# Reshaping a nanobody against an actinomycete monooxygenase

The surface this nanobody covers on an antibiotic biosynthesis monooxygenase from Actinomycetes consists of a helical stretch, adjoining loops and a neighboring β-strand. Every structure and outcome here is a model's prediction, and none has been checked in the laboratory.

Target: MPTVVATIWPKAEHRQAVVDVFRAVVPKVHEEDGCELYALHEADDRLVLVEQWTSGDALQAHLDGPTIVELNAGLNGRTERQADVVIMSPVPLGDPGKGVVVG

Starting nanobody: EVQLVESGGGLVQPGGSLRLSCAASGFTDSTGSMAWFRQAPGKEREGVSGINSKNGATYYADSVKGRFTISSDNAKNTVYLQMNSLRPEDTAVYYCARLDLEKDRGSYRLFVWYWGKGTLVTVSS

Structure prediction before any mutation:
Amino acid sequence: MPTVVATIWPKAEHRQAVVDVFRAVVPKVHEEDGCELYALHEADDRLVLVEQWTSGDALQAHLDGPTIVELNAGLNGRTERQADVVIMSPVPLGDPGKGVVVG
Amino acid sequence: EVQLVESGGGLVQPGGSLRLSCAASGFTDSTGSMAWFRQAPGKEREGVSGINSKNGATYYADSVKGRFTISSDNAKNTVYLQMNSLRPEDTAVYYCARLDLEKDRGSYRLFVWYWGKGTLVTVSS
């Protein structure tokens, strides 16, 4: 069950436009098979997605899917740098409700 | 050397049709997402349509849904944009683009765009 952290670095003048792209895309991602979590978070100078997928195959289908094209089309020209994507495996420790990312 | 070469642009009257082509060459992998963008004078470049050549999944901007159709011919490494019911607001330079997931080390990934030089579409009476 892969966990993903994706960081997006919007240009200051485009921050709201980038959030609006996610407003359109996030509900579509939630309908994709194997999407357990796809949650946008906001920090001072960046946006961060925290994601959970049922399998590597489900994640790969998402990465090959139309929502990725739509998202990157909407972000093009609006970011300081390329999005940073880290694909991780959980290390379950302690309480199952606190020790893994849950959807 | 990688290249994306657009063709099929031109002048057409409102209500008319055009078919754009984009030939891709120099890529070591035929699996990637291809897209059409457009840029009208004085405006930002915007996404129009996209297709994943591996599984055929498609995307369309709301402004073109029902009028434009994207398709691919994997044997020719070519994507097409059929543009019907053209309107003056469709006037733009149309760019072919390819989105690749670059190789990385371990769990790190980068999405990279490659761009063609563009083909002009003018819709005018």
């Amino acid at each position: 069950m892969p966990t993903v952290v994706a960081t997006i670095w919007p240009k200051a003048e485009h921050r709201q436009a980038v959030v609006d792209v996610f407003r359109a895309v996030v509900p579509k991602v939630h309908e994709e098979d194997g999407c357990e979590l796809y949650a946008l978070h906001e920090a001072d100078d960046r946006l961060v997605l925290v994601e959970q997928w049922t399998s590597g195959d489900a994640l790969q289908a998402h990465l090959d899917g139309p929502t990725i094209v739509e998202l990157n089309a909407g972000l093009n020209g609006r970011t300081e740098r390329q999005a940073d994507v880290v694909i991780m495996s959980p290390v379950p420790l302690g309480d199952p409700g606190k020790g893994v990312v849950v959807g | 050397e990688v290249q994306l070469v657009e063709s099929g642009g031109g002048l057409v009257q409102p209500g008319g049709s055009l078919r754009l082509s984009c030939a891709a060459s120099g890529f070591t992998d035929s699996t990637g997402s291809m897209a059409w963008f457009r840029q009208a004078p004085g405006k930002e470049r915007e996404g129009v349509s996209g297709i994943n050549s591996k599984n055929g999944a498609t995307y369309y901007a709301d402004s073109v849904k029902g009028r434009f159709t994207i398709s691919s011919d994997n044997a020719k490494n070519t994507v097409y944009l059929q543009m019907n019911s053209l309107r003056p607001e469709d006037t733009a330079v149309y760019y072919c683009a390819r989105l690749d997931l670059e190789k990385d080390r371990g769990s790190y990934r980068l999405f990279v765009w490659y761009w063609g030089k563009g083909t002009l579409v003018t819709v005018s009476s």

Numbering runs sequentially along each chain, without an antibody numbering scheme. Each round swaps nanobody residues in the best design so far, called the parent. The starting design has no reliable pose, so its contacts are unknown.

## CDR3 and the end of CDR2

Round 1 makes S107R in CDR3, replacing a small serine with a long cation. Computed binding goes down. The pose remains uncertain, offering no explanation, and serine stays.

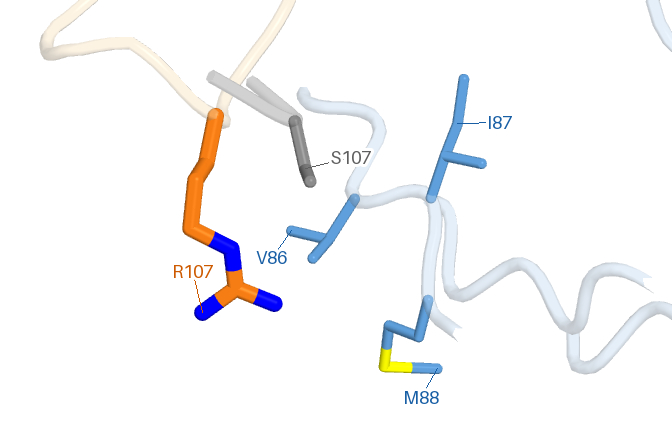
S107R near target V86, I87 and M88, with the old side chain gray, the new one orange and target residues blue. These views use one predicted model apiece and draw its polar contacts as dashes; the text follows the consensus of the predictions, so the two can differ.

Round 2 tries Y59P in CDR2, where the tyrosine has no assignable partner. The swap is computed to be unfavorable and is dropped. No pose emerges, though proline may strain the local backbone.

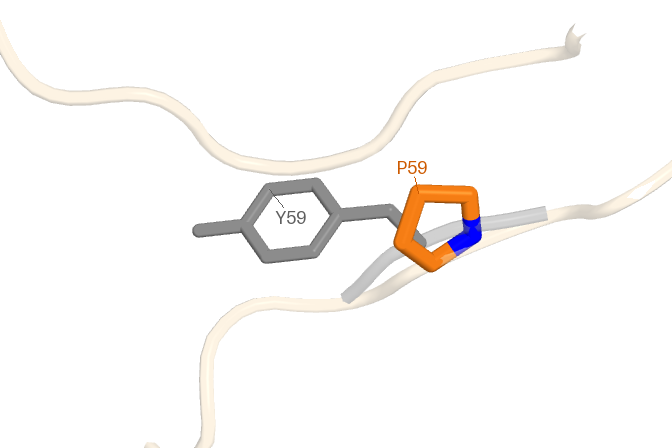
Y59P, with the old binder laid onto the new pose and no target residue close enough to draw.

Round 3 gives the same tyrosine a smaller, more polar ring with Y59H. This is predicted to be damaging, again without a settled pose. Both results could reflect a preference for tyrosine, which stays.

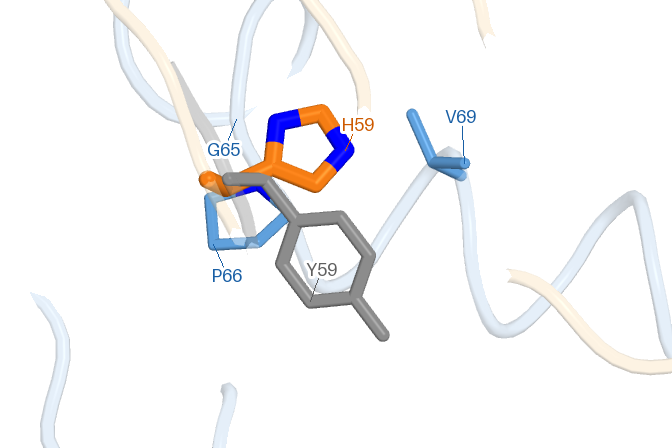
Y59H near target G65, P66 and V69, with the old binder laid onto the new pose.

Round 4 makes Y108R in CDR3, at another tyrosine with unknown contacts. Computed binding goes up sharply, and this becomes the parent. The nanobody now has a defined pose, with R108 lying against target D84 and forming a salt bridge. That charge pair, which tyrosine cannot supply, probably anchors the loop to the strand.

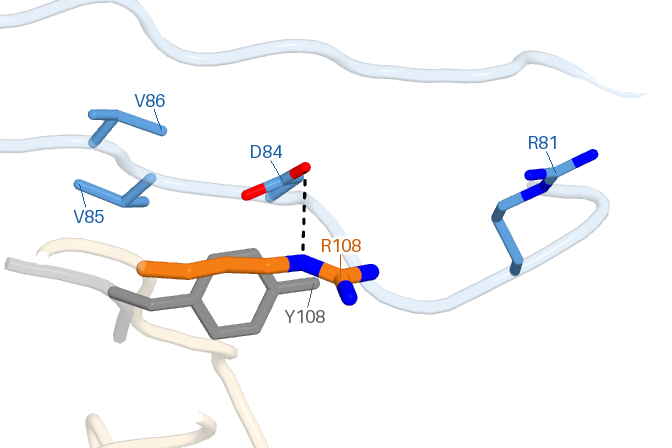
Y108R with target R81, D84, V85 and V86.

Round 5 tests S107G, where serine makes a backbone hydrogen bond to the backbone of target I87. The swap is predicted to destabilize the complex and is rejected. G107 has no lasting contact and the R108 salt bridge disappears, although binder R109 gains packing on target I87. Glycine may leave this version of the loop too flexible.

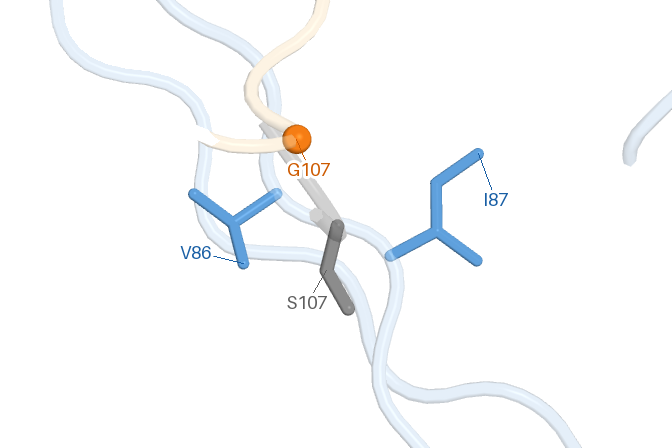
S107G beside target V86 and I87.

## The helical face and the adjoining strand

Round 6 combines G50D/L99T/F111P. Binder G50 grazes target V69 and L99 rests on target N72, while F111 lies against target I68, N72 and V85 and bonds backbone to backbone with A83. Computed binding falls steeply, the pose is lost and the set is discarded. Proline removes both an aromatic ring and a backbone NH, a plausible cause, but no swap is tested alone.

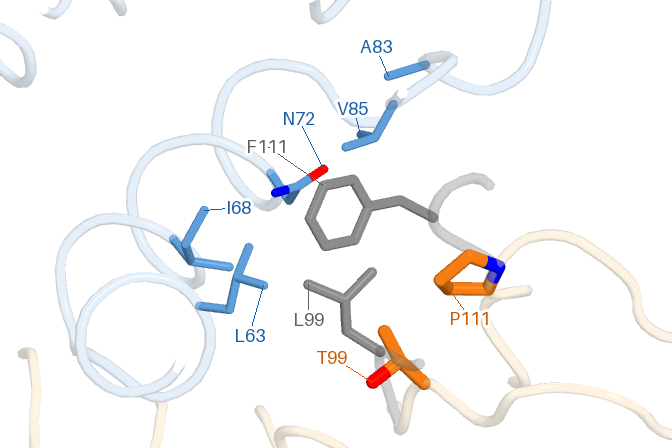
F111P and L99T, laid onto the parent's pose, with target L63, I68, N72, A83 and V85.

Round 7 makes W113S, at a CDR3 tryptophan that rests on target N72. This is predicted to be highly damaging, so tryptophan stays. The variant has no dependable pose, presumably because serine cannot replace the broad ring covering the helix.

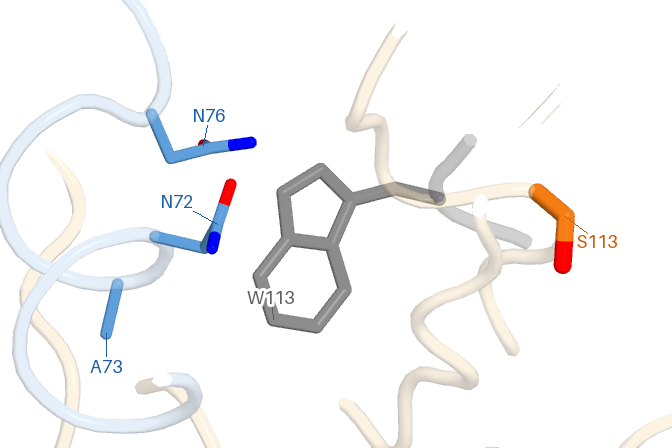
W113S, laid onto the parent's pose, with target N72, A73 and N76.

Round 8 tries R108Y/R109S. R108 holds the salt bridge to target D84, and R109 both packs against target V85 and pairs with its backbone. The combination is computed to be very unfavorable and is dropped. The pose dissolves, as expected from undoing round 4, so the cost of serine itself is unknown.

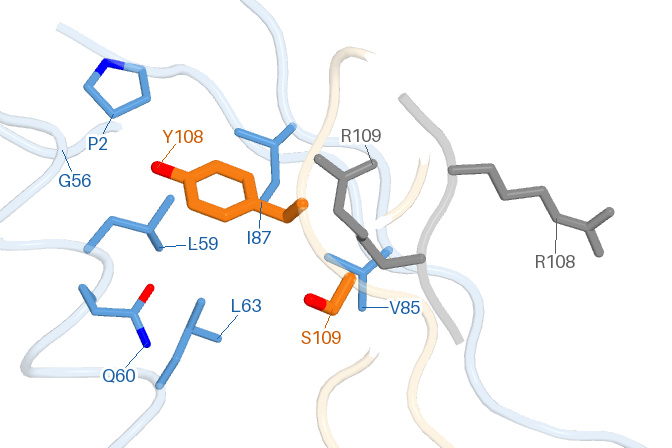
R108Y/R109S, laid onto the parent's pose, with target residues including Q60, L63, V85 and I87.

Round 9 brings S33V/N52W/W113F. In CDR1, S33 brushes target V69. In CDR2, N52 sits against target D64 and hydrogen-bonds to its backbone, while W113 covers target N72. The set is predicted to destabilize the complex greatly and is rejected. No reliable pose survives. Crowding at 52 or a smaller ring at 113 could each contribute.

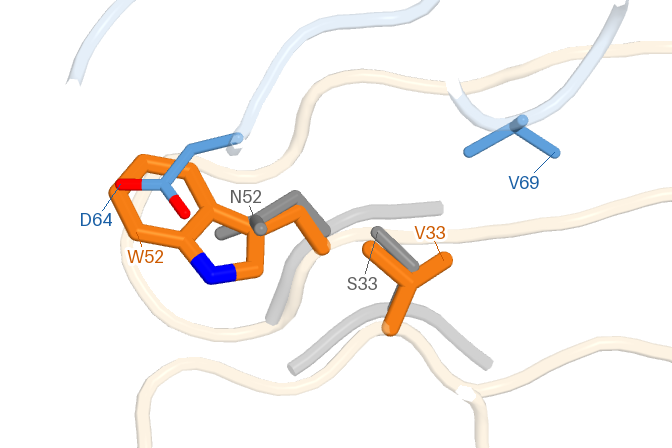
N52W and S33V near target D64 and V69.

## Around target residues 64 to 69

Round 10 makes A57G in CDR2, where alanine touches target P66. Computed binding goes up, and the swap is carried forward. G57 only skims P66, so added contact cannot explain the gain. Glycine may let the loop turn more comfortably.

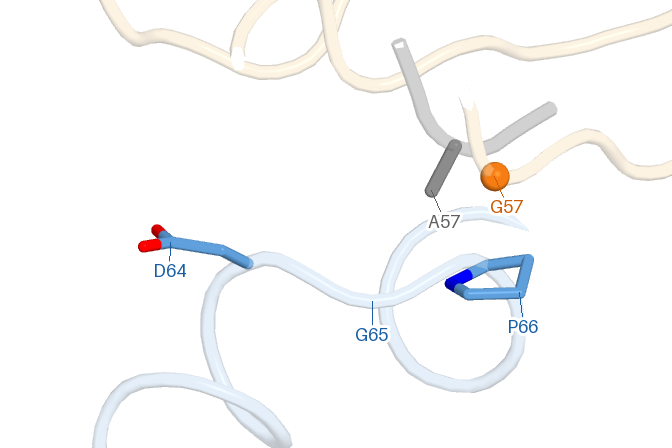
A57G with target D64, G65 and P66.

Round 11 tries S33A, at a serine in faint contact with target D64 and V69. The change is computed to be unfavorable, and serine remains. A33 keeps only the light touch on V69, while binder K54 gains packing on target D64. These shifts explain little, though the hydroxyl may help organize the loops.

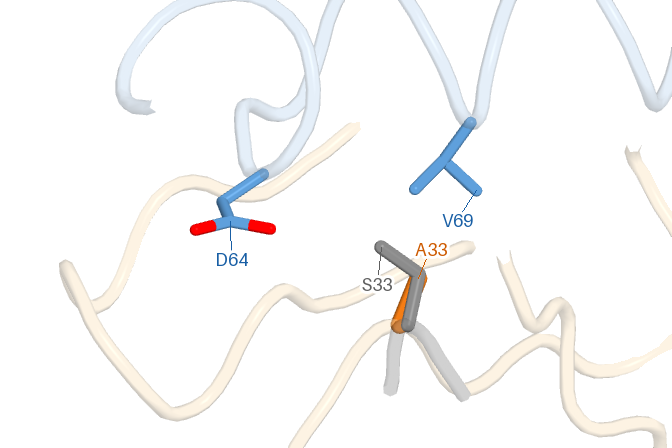
S33A with target D64 and V69.

Round 12 pairs N52Q/L101I. N52 contacts target D64 and bonds to its backbone, and L101 in CDR3 lies against target L63 and V85. The pair is predicted to be advantageous and becomes the parent. Q52 keeps the bond and also reaches target G65, while I101 retains only L63. Binder Y59 now packs on target V69, R109 on target I87, and R108 on target V86 in place of D84. The longer amide may fit better, but the swaps cannot be credited separately.

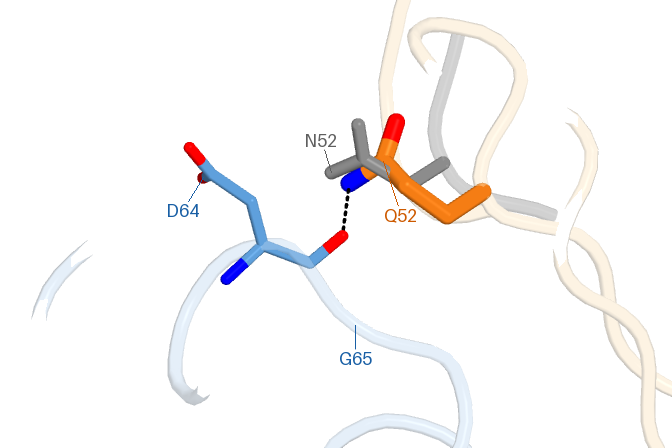
N52Q with target D64 and G65.

## The strand edge and the helix beside it

Round 13 introduces S53T/D100E/R109I. Neither S53 nor D100 has a steady partner, whereas R109 packs against target V85 and I87 and pairs with the V85 backbone. The set is predicted to stabilize the complex and is kept. T53 and E100 also lack steady contacts. I109 preserves the arginine's interactions and adds target L63, although binder F111 loses target V85. Isoleucine favors strands and suits this hydrophobic patch, making it a likely but unproven contributor.

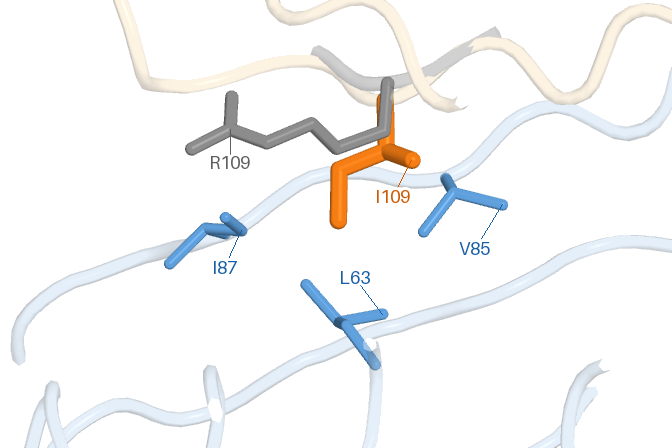
R109I with target L63, V85 and I87.

Round 14 tests Q52M/S107R/W113F. Q52 bonds to the backbone of target D64, S107 to that of target I87, and W113 spans target N72 and A73. Computed binding drops sharply, and the parent stands. M52 touches target D64, G65, P66 and V69 but loses the hydrogen bond, and binder N55 loses its own bond to the D64 backbone. R107 keeps the backbone pairing, while F113 gives up A73. Lost polar bonds and reduced helix coverage may together outweigh the extra packing.

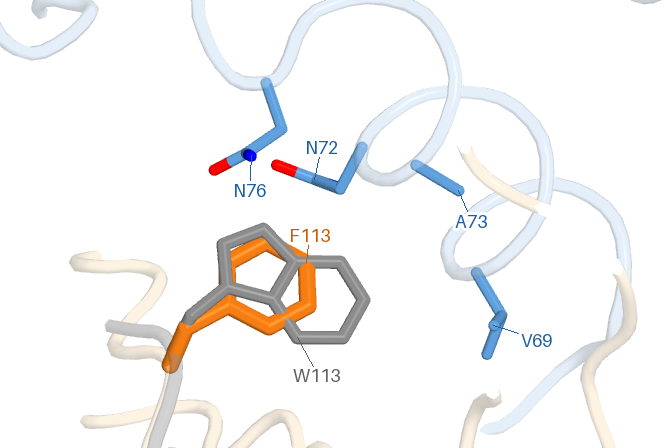
W113F with target V69, N72, A73 and N76.

Round 15 combines D29F/K103I/S107G. D29 in CDR1 has no steady partner, K103 in CDR3 hydrogen-bonds to target Q60, and S107 pairs with the target I87 backbone. The result is computed to be favorable and becomes the parent. F29 makes no lasting contact, and I103 trades Q60 for packing on I87. Binder Q52 now bonds to the backbones of target L63 and G65. Unlike in round 5, G107 keeps its backbone bond, perhaps because I103 and I109 now steady the loop. Glycine itself may only be tolerated.

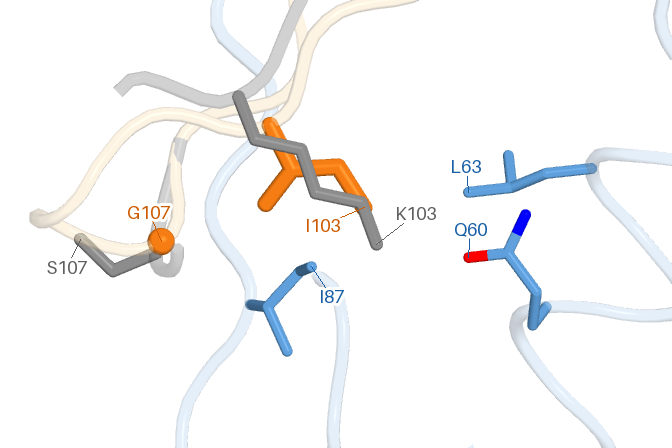
S107G and K103I with target Q60, L63 and I87.

Round 16 makes W113T, at the tryptophan covering target N72 and A73. The swap is predicted to be severely damaging and is discarded. As with serine, the pose is lost, suggesting that a small polar residue cannot stand in for the ring.

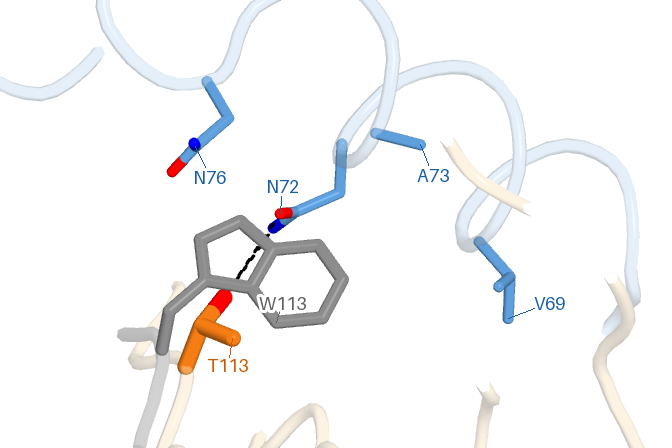
W113T, laid onto the parent's pose, with target V69, N72, A73 and N76.

Round 17 tries Q52H. The glutamine bonds to the backbones of target L63 and G65 and packs against D64, G65 and V69. Computed binding goes down, so glutamine stays. H52 contacts only D64, bonding to its backbone. Binder K54 loses its salt bridge to that residue, while S33 gains packing on target V69. The rigid ring probably cannot reproduce the flexible amide's reach.

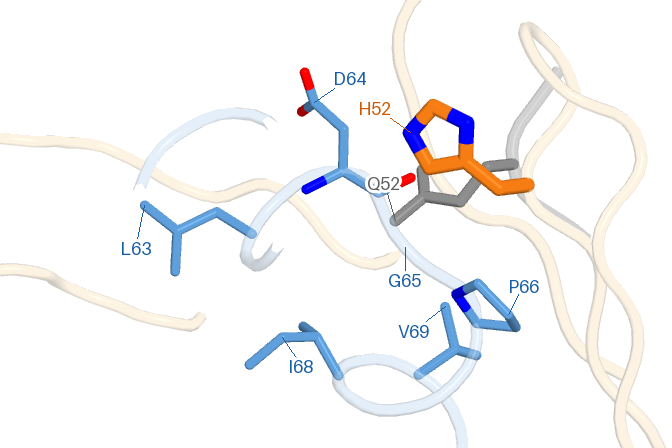
Q52H with target L63, D64, G65, P66, I68 and V69.

## What this surface asks of a binder

The best design comes from round 15, with a confident modelled interface and far better predicted binding than the start. It carries D29F/N52Q/S53T/A57G/D100E/L101I/K103I/S107G/Y108R/R109I.

Final nanobody: EVQLVESGGGLVQPGGSLRLSCAASGFTFSTGSMAWFRQAPGKEREGVSGIQTKNGGTYYADSVKGRFTISSDNAKNTVYLQMNSLRPEDTAVYYCARLEIEIDRGGRILFVWYWGKGTLVTVSS

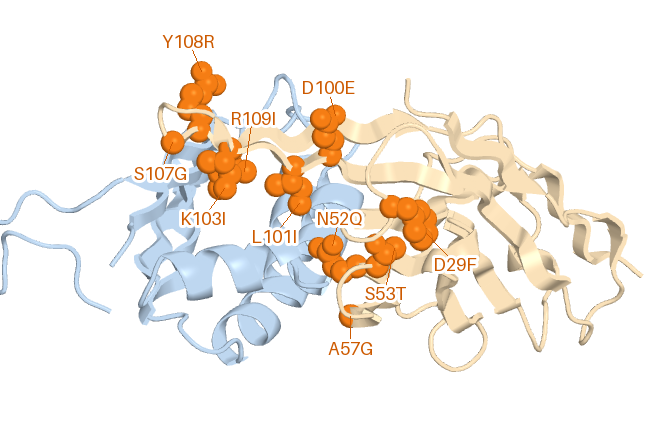
The final complex, with the target pale blue, the binder pale orange and the side chains that differ from the start as orange spheres.

Along the strand, the predictions favor arginine at binder position 108 facing target D84, and backbone pairing from 107 and 109 to target I87 and V85. Hydrophobic side chains at 103 and 109 suit the patch formed by target L63, V85 and I87, though neither was tested alone.

On the helix, they favor large rings: binder W113 over target N72 and A73, F111 against I68 and N72, and Y59 against V69 and E70. Around target D64, the preferred arrangement is polar, with binder Q52 and N55 bonding to the target backbone and K54 supplying a salt bridge. Glycine is favored at nearby binder position 57. The model also places framework F37 and W115 against target N76 and pairs binder E44 with target R78, but no round tests these.

The predictions argue against shrinking W113, giving up the charge at 108, or replacing the amide at 52 with a ring or a nonpolar chain. Glycine at 107 calls for caution, since it holds its backbone bond only in the remodelled loop.